The surface that this antibody Fv covers is a patch of β-strands with aromatic and aliphatic side chains, bordered by helices and loops rich in lysine and arginine. It belongs to a DUF4258 domain-containing protein from the Microgenomates group. Every complex described here is a computed model, and every binding outcome is a prediction rather than a measurement.

Target sequence: MIIFSDHALEQNKKRKIPKKRIIETVRNPEEILDSFKGRKLTRKQFGNKILEVVTTAEGLNTIIITQYYLGGDYESKIRQKN

Starting Fv: VH: QVQLVQSGAEVKKPGASVKVSCKASGYDSDDLDISWVRQAPGQGLEWMGVIIVGDDPDYAQKLQGRVTMTTDTSTSTAYMELRSLRSDDTAVYYCARFTFIANDVWGQGTTVTVSS VL: DIQMTQSPSSLSASVGDRVTITCRASEDVSNLLSWYQQKPGKAPKLLIYAADKLQTGVPSRFSGSGSGTDFTLTISSLQPEDFATYYCQQMSETMTFGQGTKLEIK

Backbone model:
Amino acid sequence: MIIFSDHALEQNKKRKIPKKRIIETVRNPEEILDSFKGRKLTRKQFGNKILEVVTTAEGLNTIIITQYYLGGDYESKIRQKN
Amino acid sequence: QVQLVQSGAEVKKPGASVKVSCKASGYDSDDLDISWVRQAPGQGLEWMGVIIVGDDPDYAQKLQGRVTMTTDTSTSTAYMELRSLRSDDTAVYYCARFTFIANDVWGQGTTVTVSS
Amino acid sequence: DIQMTQSPSSLSASVGDRVTITCRASEDVSNLLSWYQQKPGKAPKLLIYAADKLQTGVPSRFSGSGSGTDFTLTISSLQPEDFATYYCQQMSETMTFGQGTKLEIK
Repeated sequence: MIIFSDHALEQNKKRKIPKKRIIETVRNPEEILDSFKGRKLTRKQFGNKILEVVTTAEGLNTIIITQYYLGGDYESKIRQKN
Repeated sequence: QVQLVQSGAEVKKPGASVKVSCKASGYDSDDLDISWVRQAPGQGLEWMGVIIVGDDPDYAQKLQGRVTMTTDTSTSTAYMELRSLRSDDTAVYYCARFTFIANDVWGQGTTVTVSS
Repeated sequence: DIQMTQSPSSLSASVGDRVTITCRASEDVSNLLSWYQQKPGKAPKLLIYAADKLQTGVPSRFSGSGSGTDFTLTISSLQPEDFATYYCQQMSETMTFGQGTKLEIK
């Protein structure tokens, strides 16, 4: 089960990323990076933008912590580009 | 441009507390995830802890019980408070933005001197 | 606690040399390893993240490799501005640093 955290929902009021894109990125990522304490960063391209979704596991659930497009308001986040 | 600007140098006596601020600009502070790292004179980098929005802080075991890390999203500012100071807490204290994979932007450092 | 051991502790080299610094973790950290450069009186600067990925703005003479417990930072042709102290940091559990490697001019 994929569950949005309260933080992810609150941030998305501002960011307005379609939930379908967020869920698709988690389910069918083009890149997955490991992160601190078992978190995952999943990435998928939509048009000319790359969506990054940060998740953690809680039992059998996947919890969405936050989501953002790389290079947008989070240009200071590490950008992986080839 | 993303920047982290820290509060100024502090001189403290043993037993006191210090609270260092770290103000972020140039990005969305609602994801203000901050690592704290210190460096004693002539020594290497020592990780103190990390605070991630929506999660409890993770502290280095050595500092558990003496350190508190907080954020104030309304001011885009992170704080690190170290209590019961000792002379071996003399160091430069850095904040760094945590991106879930690295510490990519660093503050300028805050010198804290603990002497009797 | 995951301990990070860097080798060597210090190194003397000439401009143009190929330099290799290693970092060993006490347990498997996957690819959750970053490398930093620090010059005297300055904050650290991120060079490499996820073991082998070059941070934006870092010269291509820097490269990283490894996974699990053994990691390497390589400078392919040393430049005058590369004389600094280098640190590895694991990002798996807690975020411990290696003790540092001081790279000095020969």

Binder residues are marked HC (heavy chain) or LC (light chain) and numbered sequentially along each chain. Unmarked residues belong to the target. At the start, several binder side chains surround target F36, while heavy-chain aspartates pair with K14, R15, K37 and R39. Each mutant is compared with the parent, the best design so far, which is initially the starting Fv.

With HC D58G in CDR-H2, the binder's hold on the target is predicted to loosen. The parent's aspartate rests against F36 and K37 and forms a salt bridge with the lysine. Glycine has no side chain to do either job, and the mutant cannot be placed reliably on the target.

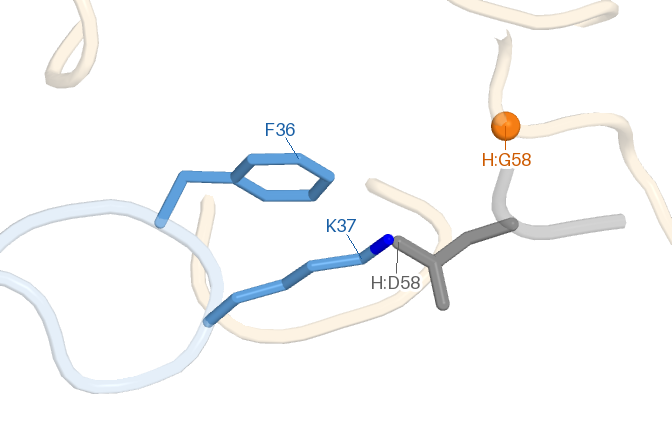
HC D58G beside target F36 and K37, with the old side chain in gray, the new residue in orange and the target in blue. Here and below, any dashes link polar atoms that lie close in one sampled model; the text counts only contacts that most of the models share.

In CDR-L3, LC S92W lowers predicted binding. The serine hydrogen-bonds to K37 backbone to backbone, a bond that tryptophan could in principle keep. The large indole may disturb the loop, but the mutant's model is too uncertain to show a cause.

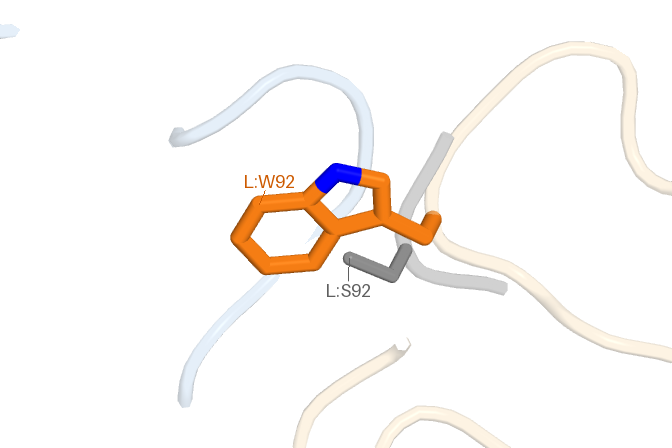
The site of LC S92W, with no target residue near enough to be drawn.

The HC I101Q, LC L32F mutant is expected to bind far worse. In the parent, HC I101 of CDR-H3 grazes the strand at L33, D34 and S35, and LC L32 of CDR-L1 lies against D34 and S35. Added polarity and bulk may spoil this fit, but no dependable complex emerges, and neither edit can be blamed alone.

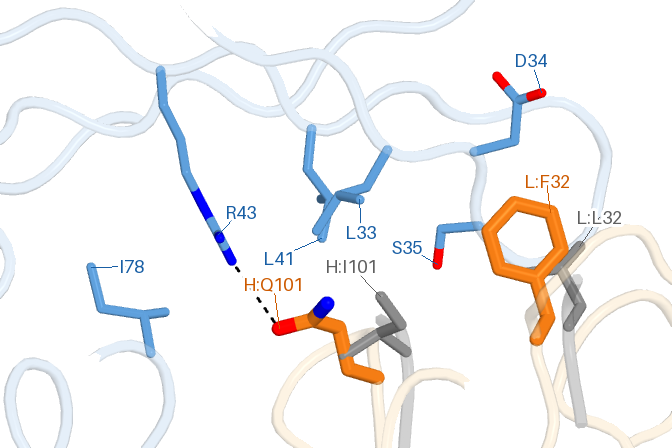
HC I101Q and LC L32F with target L33, D34, S35, L41, R43 and I78.

Together, HC D28Y and HC F100S make the binder's computed binding worse. HC D28 in CDR-H1 forms salt bridges with K14 and R15. HC F100 in CDR-H3 presses against R39, L41 and V54 and makes a backbone hydrogen bond to S35. The mutant, whose position is unresolved, gives up both a charge and a well-packed ring, and either loss could matter.

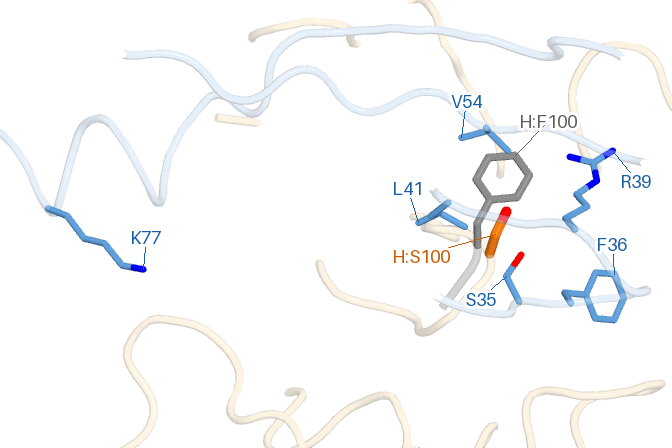
HC F100S among target S35, F36, R39, L41, V54 and K77.

When HC F98L is present, the modelled hold loosens sharply. This CDR-H3 phenylalanine meets target F36, one aromatic side chain against another. Leucine is also hydrophobic but gives no convincing complex, which suggests that the size or flat shape of the ring matters.

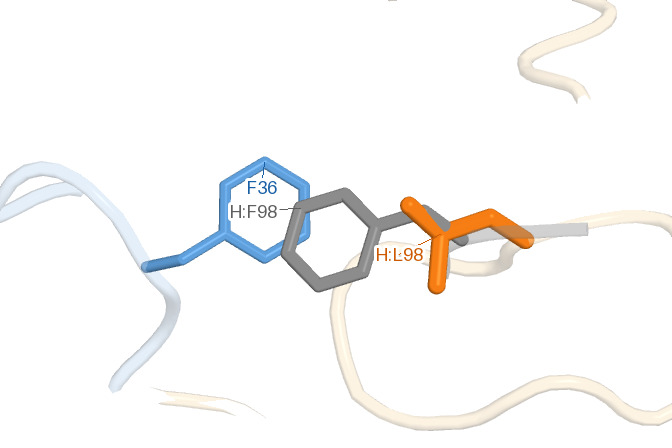
HC F98L next to target F36.

At the base of CDR-H3, HC R97K keeps predicted binding about steady. The arginine hydrogen-bonds to S76, whereas the lysine finds no lasting contact. The binder shifts and brings LC T56 against D73, perhaps offsetting the loss. The edit is not kept.

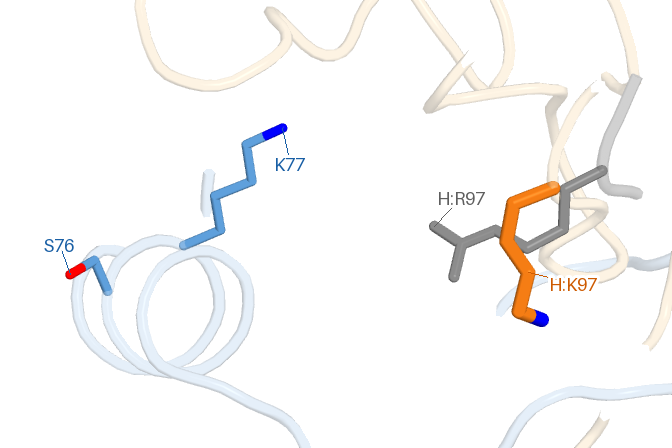
HC R97K near target S76 and K77.

The HC F100E mutant is predicted to bind far worse. Although glutamate might seem a partner for R39, it puts a charge where the ring touches the nonpolar L41 and V54. No trustworthy binding arrangement is found, and the likely lesson is that this site needs hydrophobic bulk.

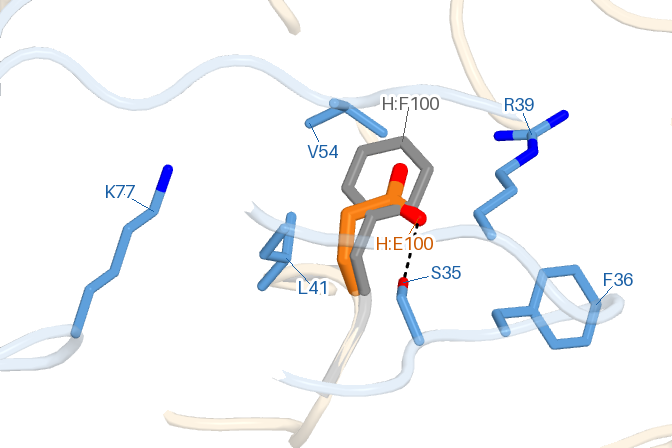
HC F100E among target S35, F36, R39, L41, V54 and K77.

HC D58V makes the Fv a worse binder by prediction. Valine offers some surface for packing against F36, but it cannot replace the salt bridge to K37, and its placement is uncertain. Since glycine also falls short, the carboxylate is probably what counts.

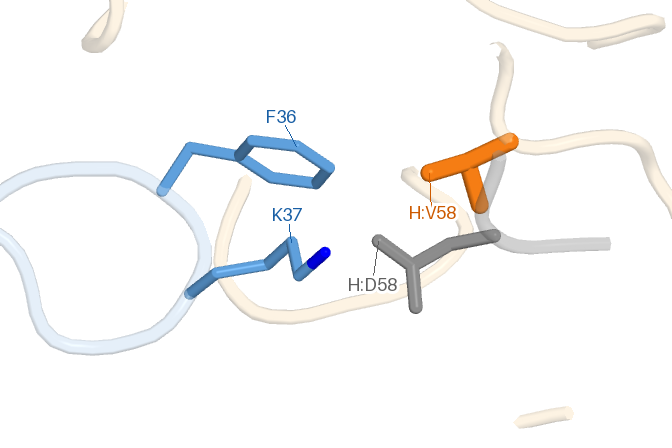
HC D58V beside target F36 and K37.

With HC D58L and LC Y49F both present, the hold is expected to loosen. Leucine again removes the charge facing K37, while LC Y49, a framework residue lying against I78, loses its hydroxyl. The result agrees with the other HC D58 edits, but without a clear model or a single-edit mutant, the light chain's share is unknown.

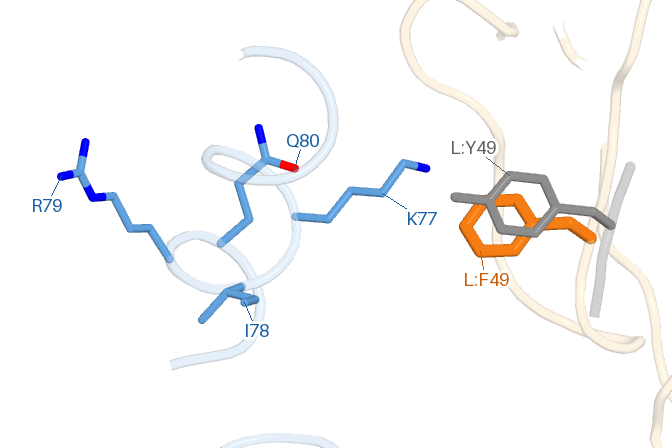
LC Y49F near target K77, I78, R79 and Q80.

Here HC D55G with HC A102G greatly lowers computed binding. HC D55 in CDR-H2 forms a salt bridge with R39, and HC A102 in CDR-H3 has no stable target contact. The lost charge, or the flexibility that glycine gives either loop, could explain why the mutant finds no definite position.

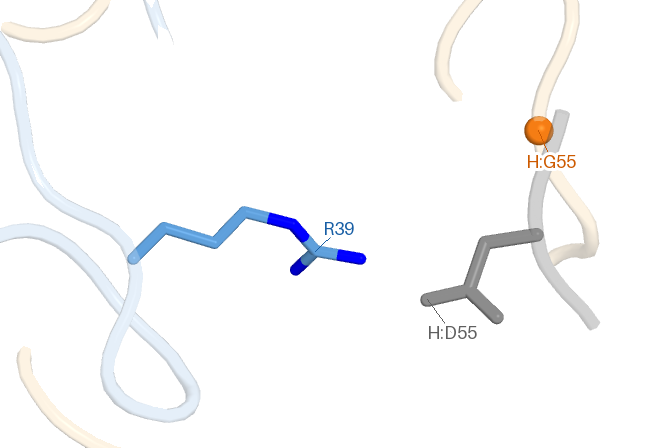
HC D55G beside target R39.

The HC D31I mutant is modelled to bind about as well as the parent. This CDR-H1 aspartate hydrogen-bonds to H7, T66 and Y74 and pairs with R15, whereas isoleucine leans on Y68. As the binder shifts, HC Y27 meets G71 and HC V53 gains a backbone hydrogen bond to H7. One set of contacts apparently substitutes for another, and the parent is retained.

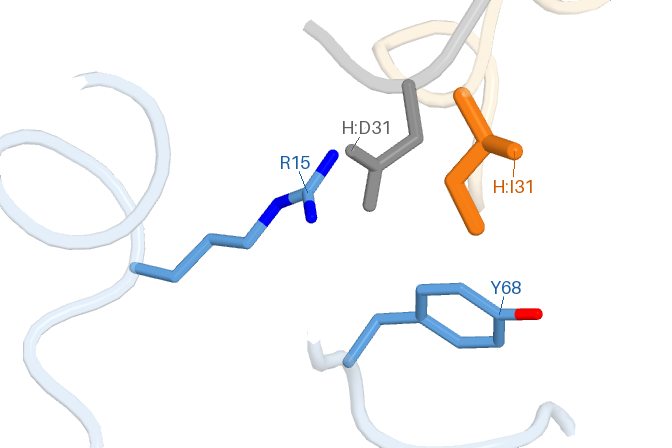
HC D31I with target R15 and Y68, the old binder laid onto the new pose.

Combining HC D31N and HC F100T makes predicted binding worse. Asparagine lacks the charge that pairs with R15, and threonine is probably too small to span R39, L41 and V54. The complex is poorly defined, but the earlier single edits at these positions cast more suspicion on the loss of the ring.

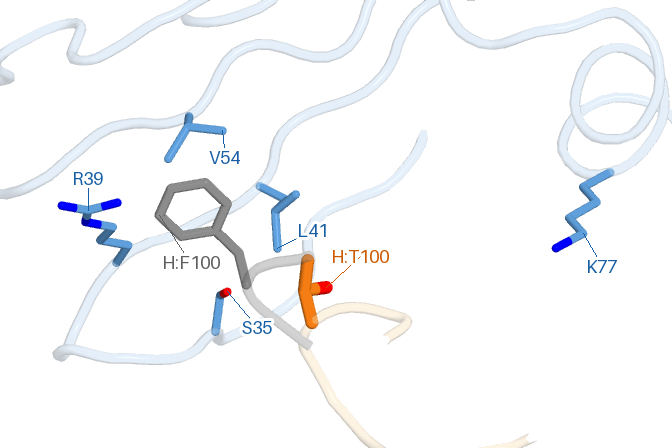
HC F100T among target S35, R39, L41, V54 and K77.

With LC M91Y in CDR-L3, the hold is predicted to tighten greatly. Methionine only brushes S35, F36 and K37, and tyrosine touches the same residues and D34 just as lightly. The binder shifts, and LC S30 loses its hydrogen bond to D34. These contacts do not explain the gain, though the ring might help brace the neighboring loops. This mutant becomes the parent.

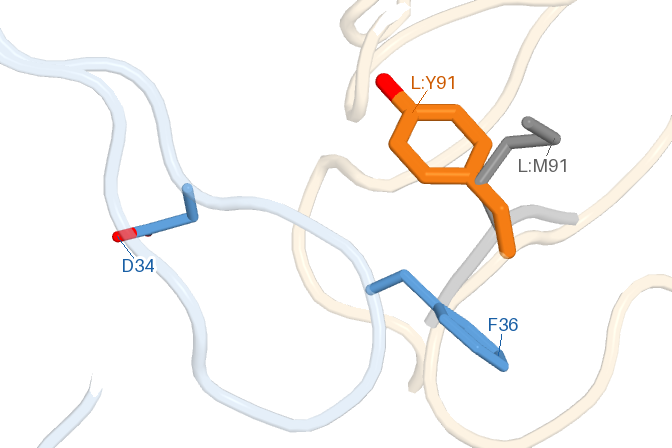
LC M91Y near target D34 and F36.

On this parent, HC V50Y with HC T99I raises computed binding. In CDR-H2, tyrosine keeps valine's contact with F36 and adds a hydrogen bond to K37, as suits a ring with a polar tip. In CDR-H3, the threonine by now only skims L41, whereas isoleucine lies along K77 and makes a backbone hydrogen bond to it.

The binder shifts again. HC D28 and HC R97 gain hydrogen bonds to D73 and HC F100 reaches F36, while HC D30 loses its packing with Q11, as does HC D58 with F36 and K37. The two edits cannot be credited separately, and both pass into the new parent.

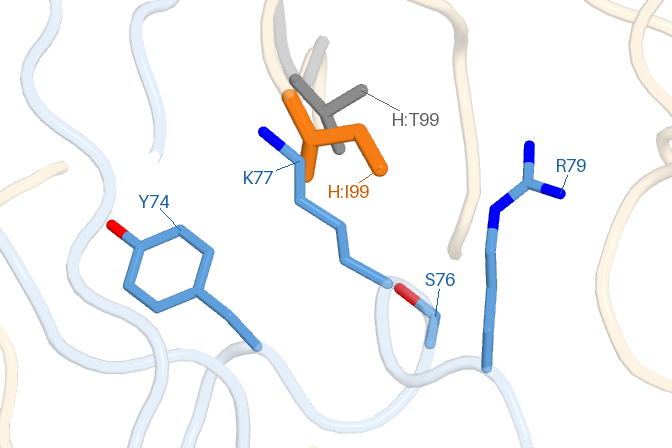
HC T99I with target Y74, S76, K77 and R79.

The HC S29F, LC K53R mutant is expected to bind far worse. In CDR-H1, the backbone hydrogen bonds from HC S29 and HC D28 to D73 disappear. In CDR-L2, arginine trades the lysine's contact with L33 for a salt bridge to E31. The shifted binder gains contacts with R15 and F36, but HC I52 leaves F36 and HC V53 leaves H7. New salt bridges alone do not guarantee a better prediction.

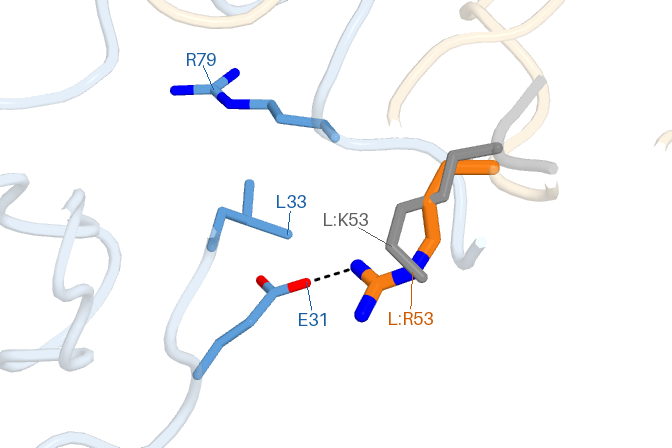
LC K53R with target E31, L33 and R79.

HC S29F alone makes modelled binding far worse too. The phenylalanine finds no steady partner, and the same backbone bonds to D73 vanish. As the binder shifts, HC Y50 loses its bond to K37 and HC I52 leaves F36, although LC M95 now touches that ring. This edit is thus enough for a large loss, probably because its bulk displaces CDR-H1.

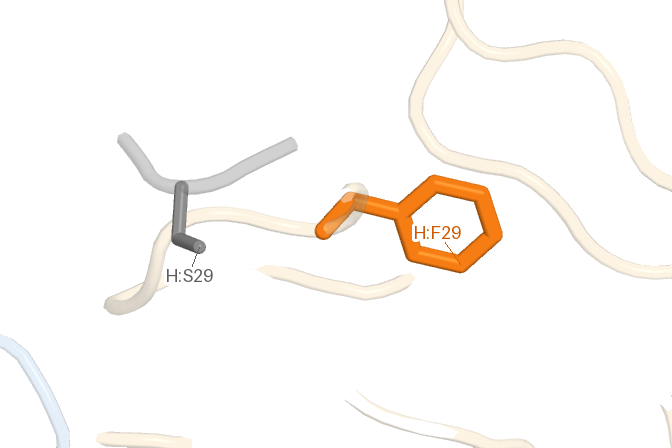
HC S29F, the old binder laid onto the new pose, with no target residue near enough to be drawn.

Given LC L32T, the predicted hold stays about the same. Threonine sits against D34 and S35 as leucine does, and LC Y91 settles onto S35. A smaller, more polar side chain seems to be tolerated here, but the edit is not carried forward.

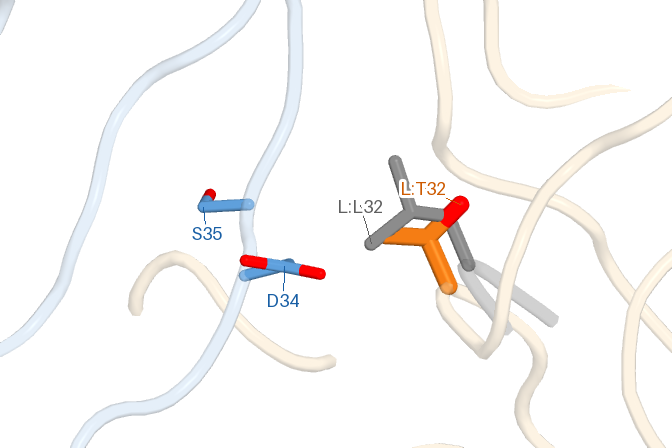
LC L32T beside target D34 and S35.

Here HC F98I with HC I99V sharply lowers predicted binding. The first edit removes the ring facing F36, and the second shortens the side chain along K77. No reliable complex results. The outcome echoes HC F98L, although the valine may also contribute.

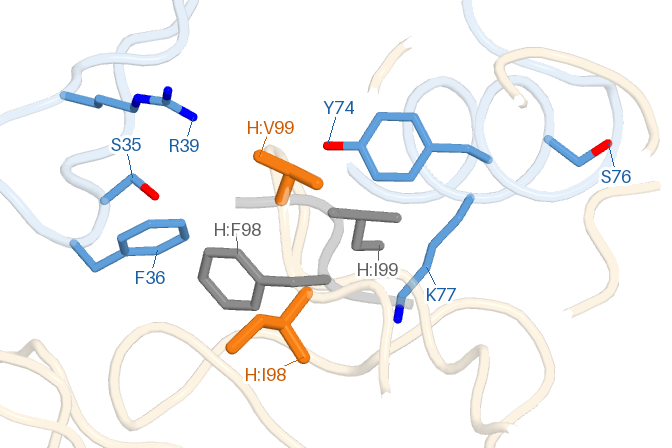
HC F98I and HC I99V with target S35, F36, R39, Y74, S76 and K77.

The best design overall carries LC M91Y, HC V50Y and HC T99I. It is predicted to bind far better than the starting Fv, with moderate confidence in its modelled interface.

Final Fv: VH: QVQLVQSGAEVKKPGASVKVSCKASGYDSDDLDISWVRQAPGQGLEWMGYIIVGDDPDYAQKLQGRVTMTTDTSTSTAYMELRSLRSDDTAVYYCARFIFIANDVWGQGTTVTVSS VL: DIQMTQSPSSLSASVGDRVTITCRASEDVSNLLSWYQQKPGKAPKLLIYAADKLQTGVPSRFSGSGSGTDFTLTISSLQPEDFATYYCQQYSETMTFGQGTKLEIK

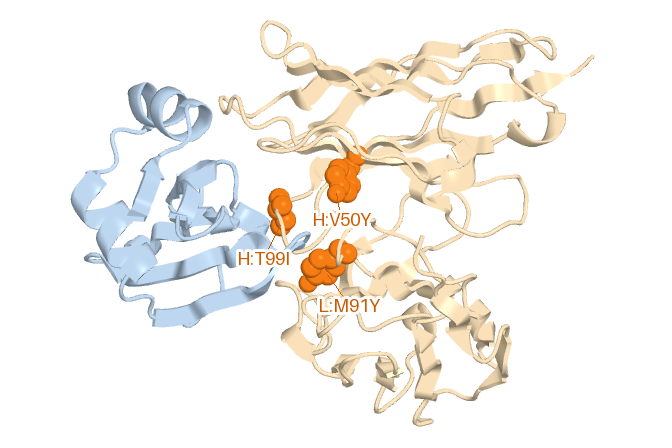
The whole final complex, with the target in pale blue, the binder in pale orange and the side chains that differ from the start as orange spheres.

Against this target, the predictions favor an aromatic center with an acidic rim. The center uses phenylalanine at HC 98 against F36, and at HC 100 against F36, L41, V54 and T66. Tyrosine at LC 91 gives the clearest gain despite its light contact. Tyrosine at HC 50 and isoleucine at HC 99 are favored as a pair, reaching K37 and K77. On the rim, the models prefer aspartate at HC 58 opposite K37 and, less certainly, at HC 55 opposite K37 and R39. A small serine at HC 29 suits the backbone bonding to D73.

Isoleucine at HC 31, lysine at HC 97 and threonine at LC 32 are tolerated in the parents where they are tried, without predicted benefit. The predictions argue against aliphatic replacements at HC 98, small polar or acidic residues at HC 100, loss of the charge at HC 58, and bulky aromatics at HC 29 or LC 92.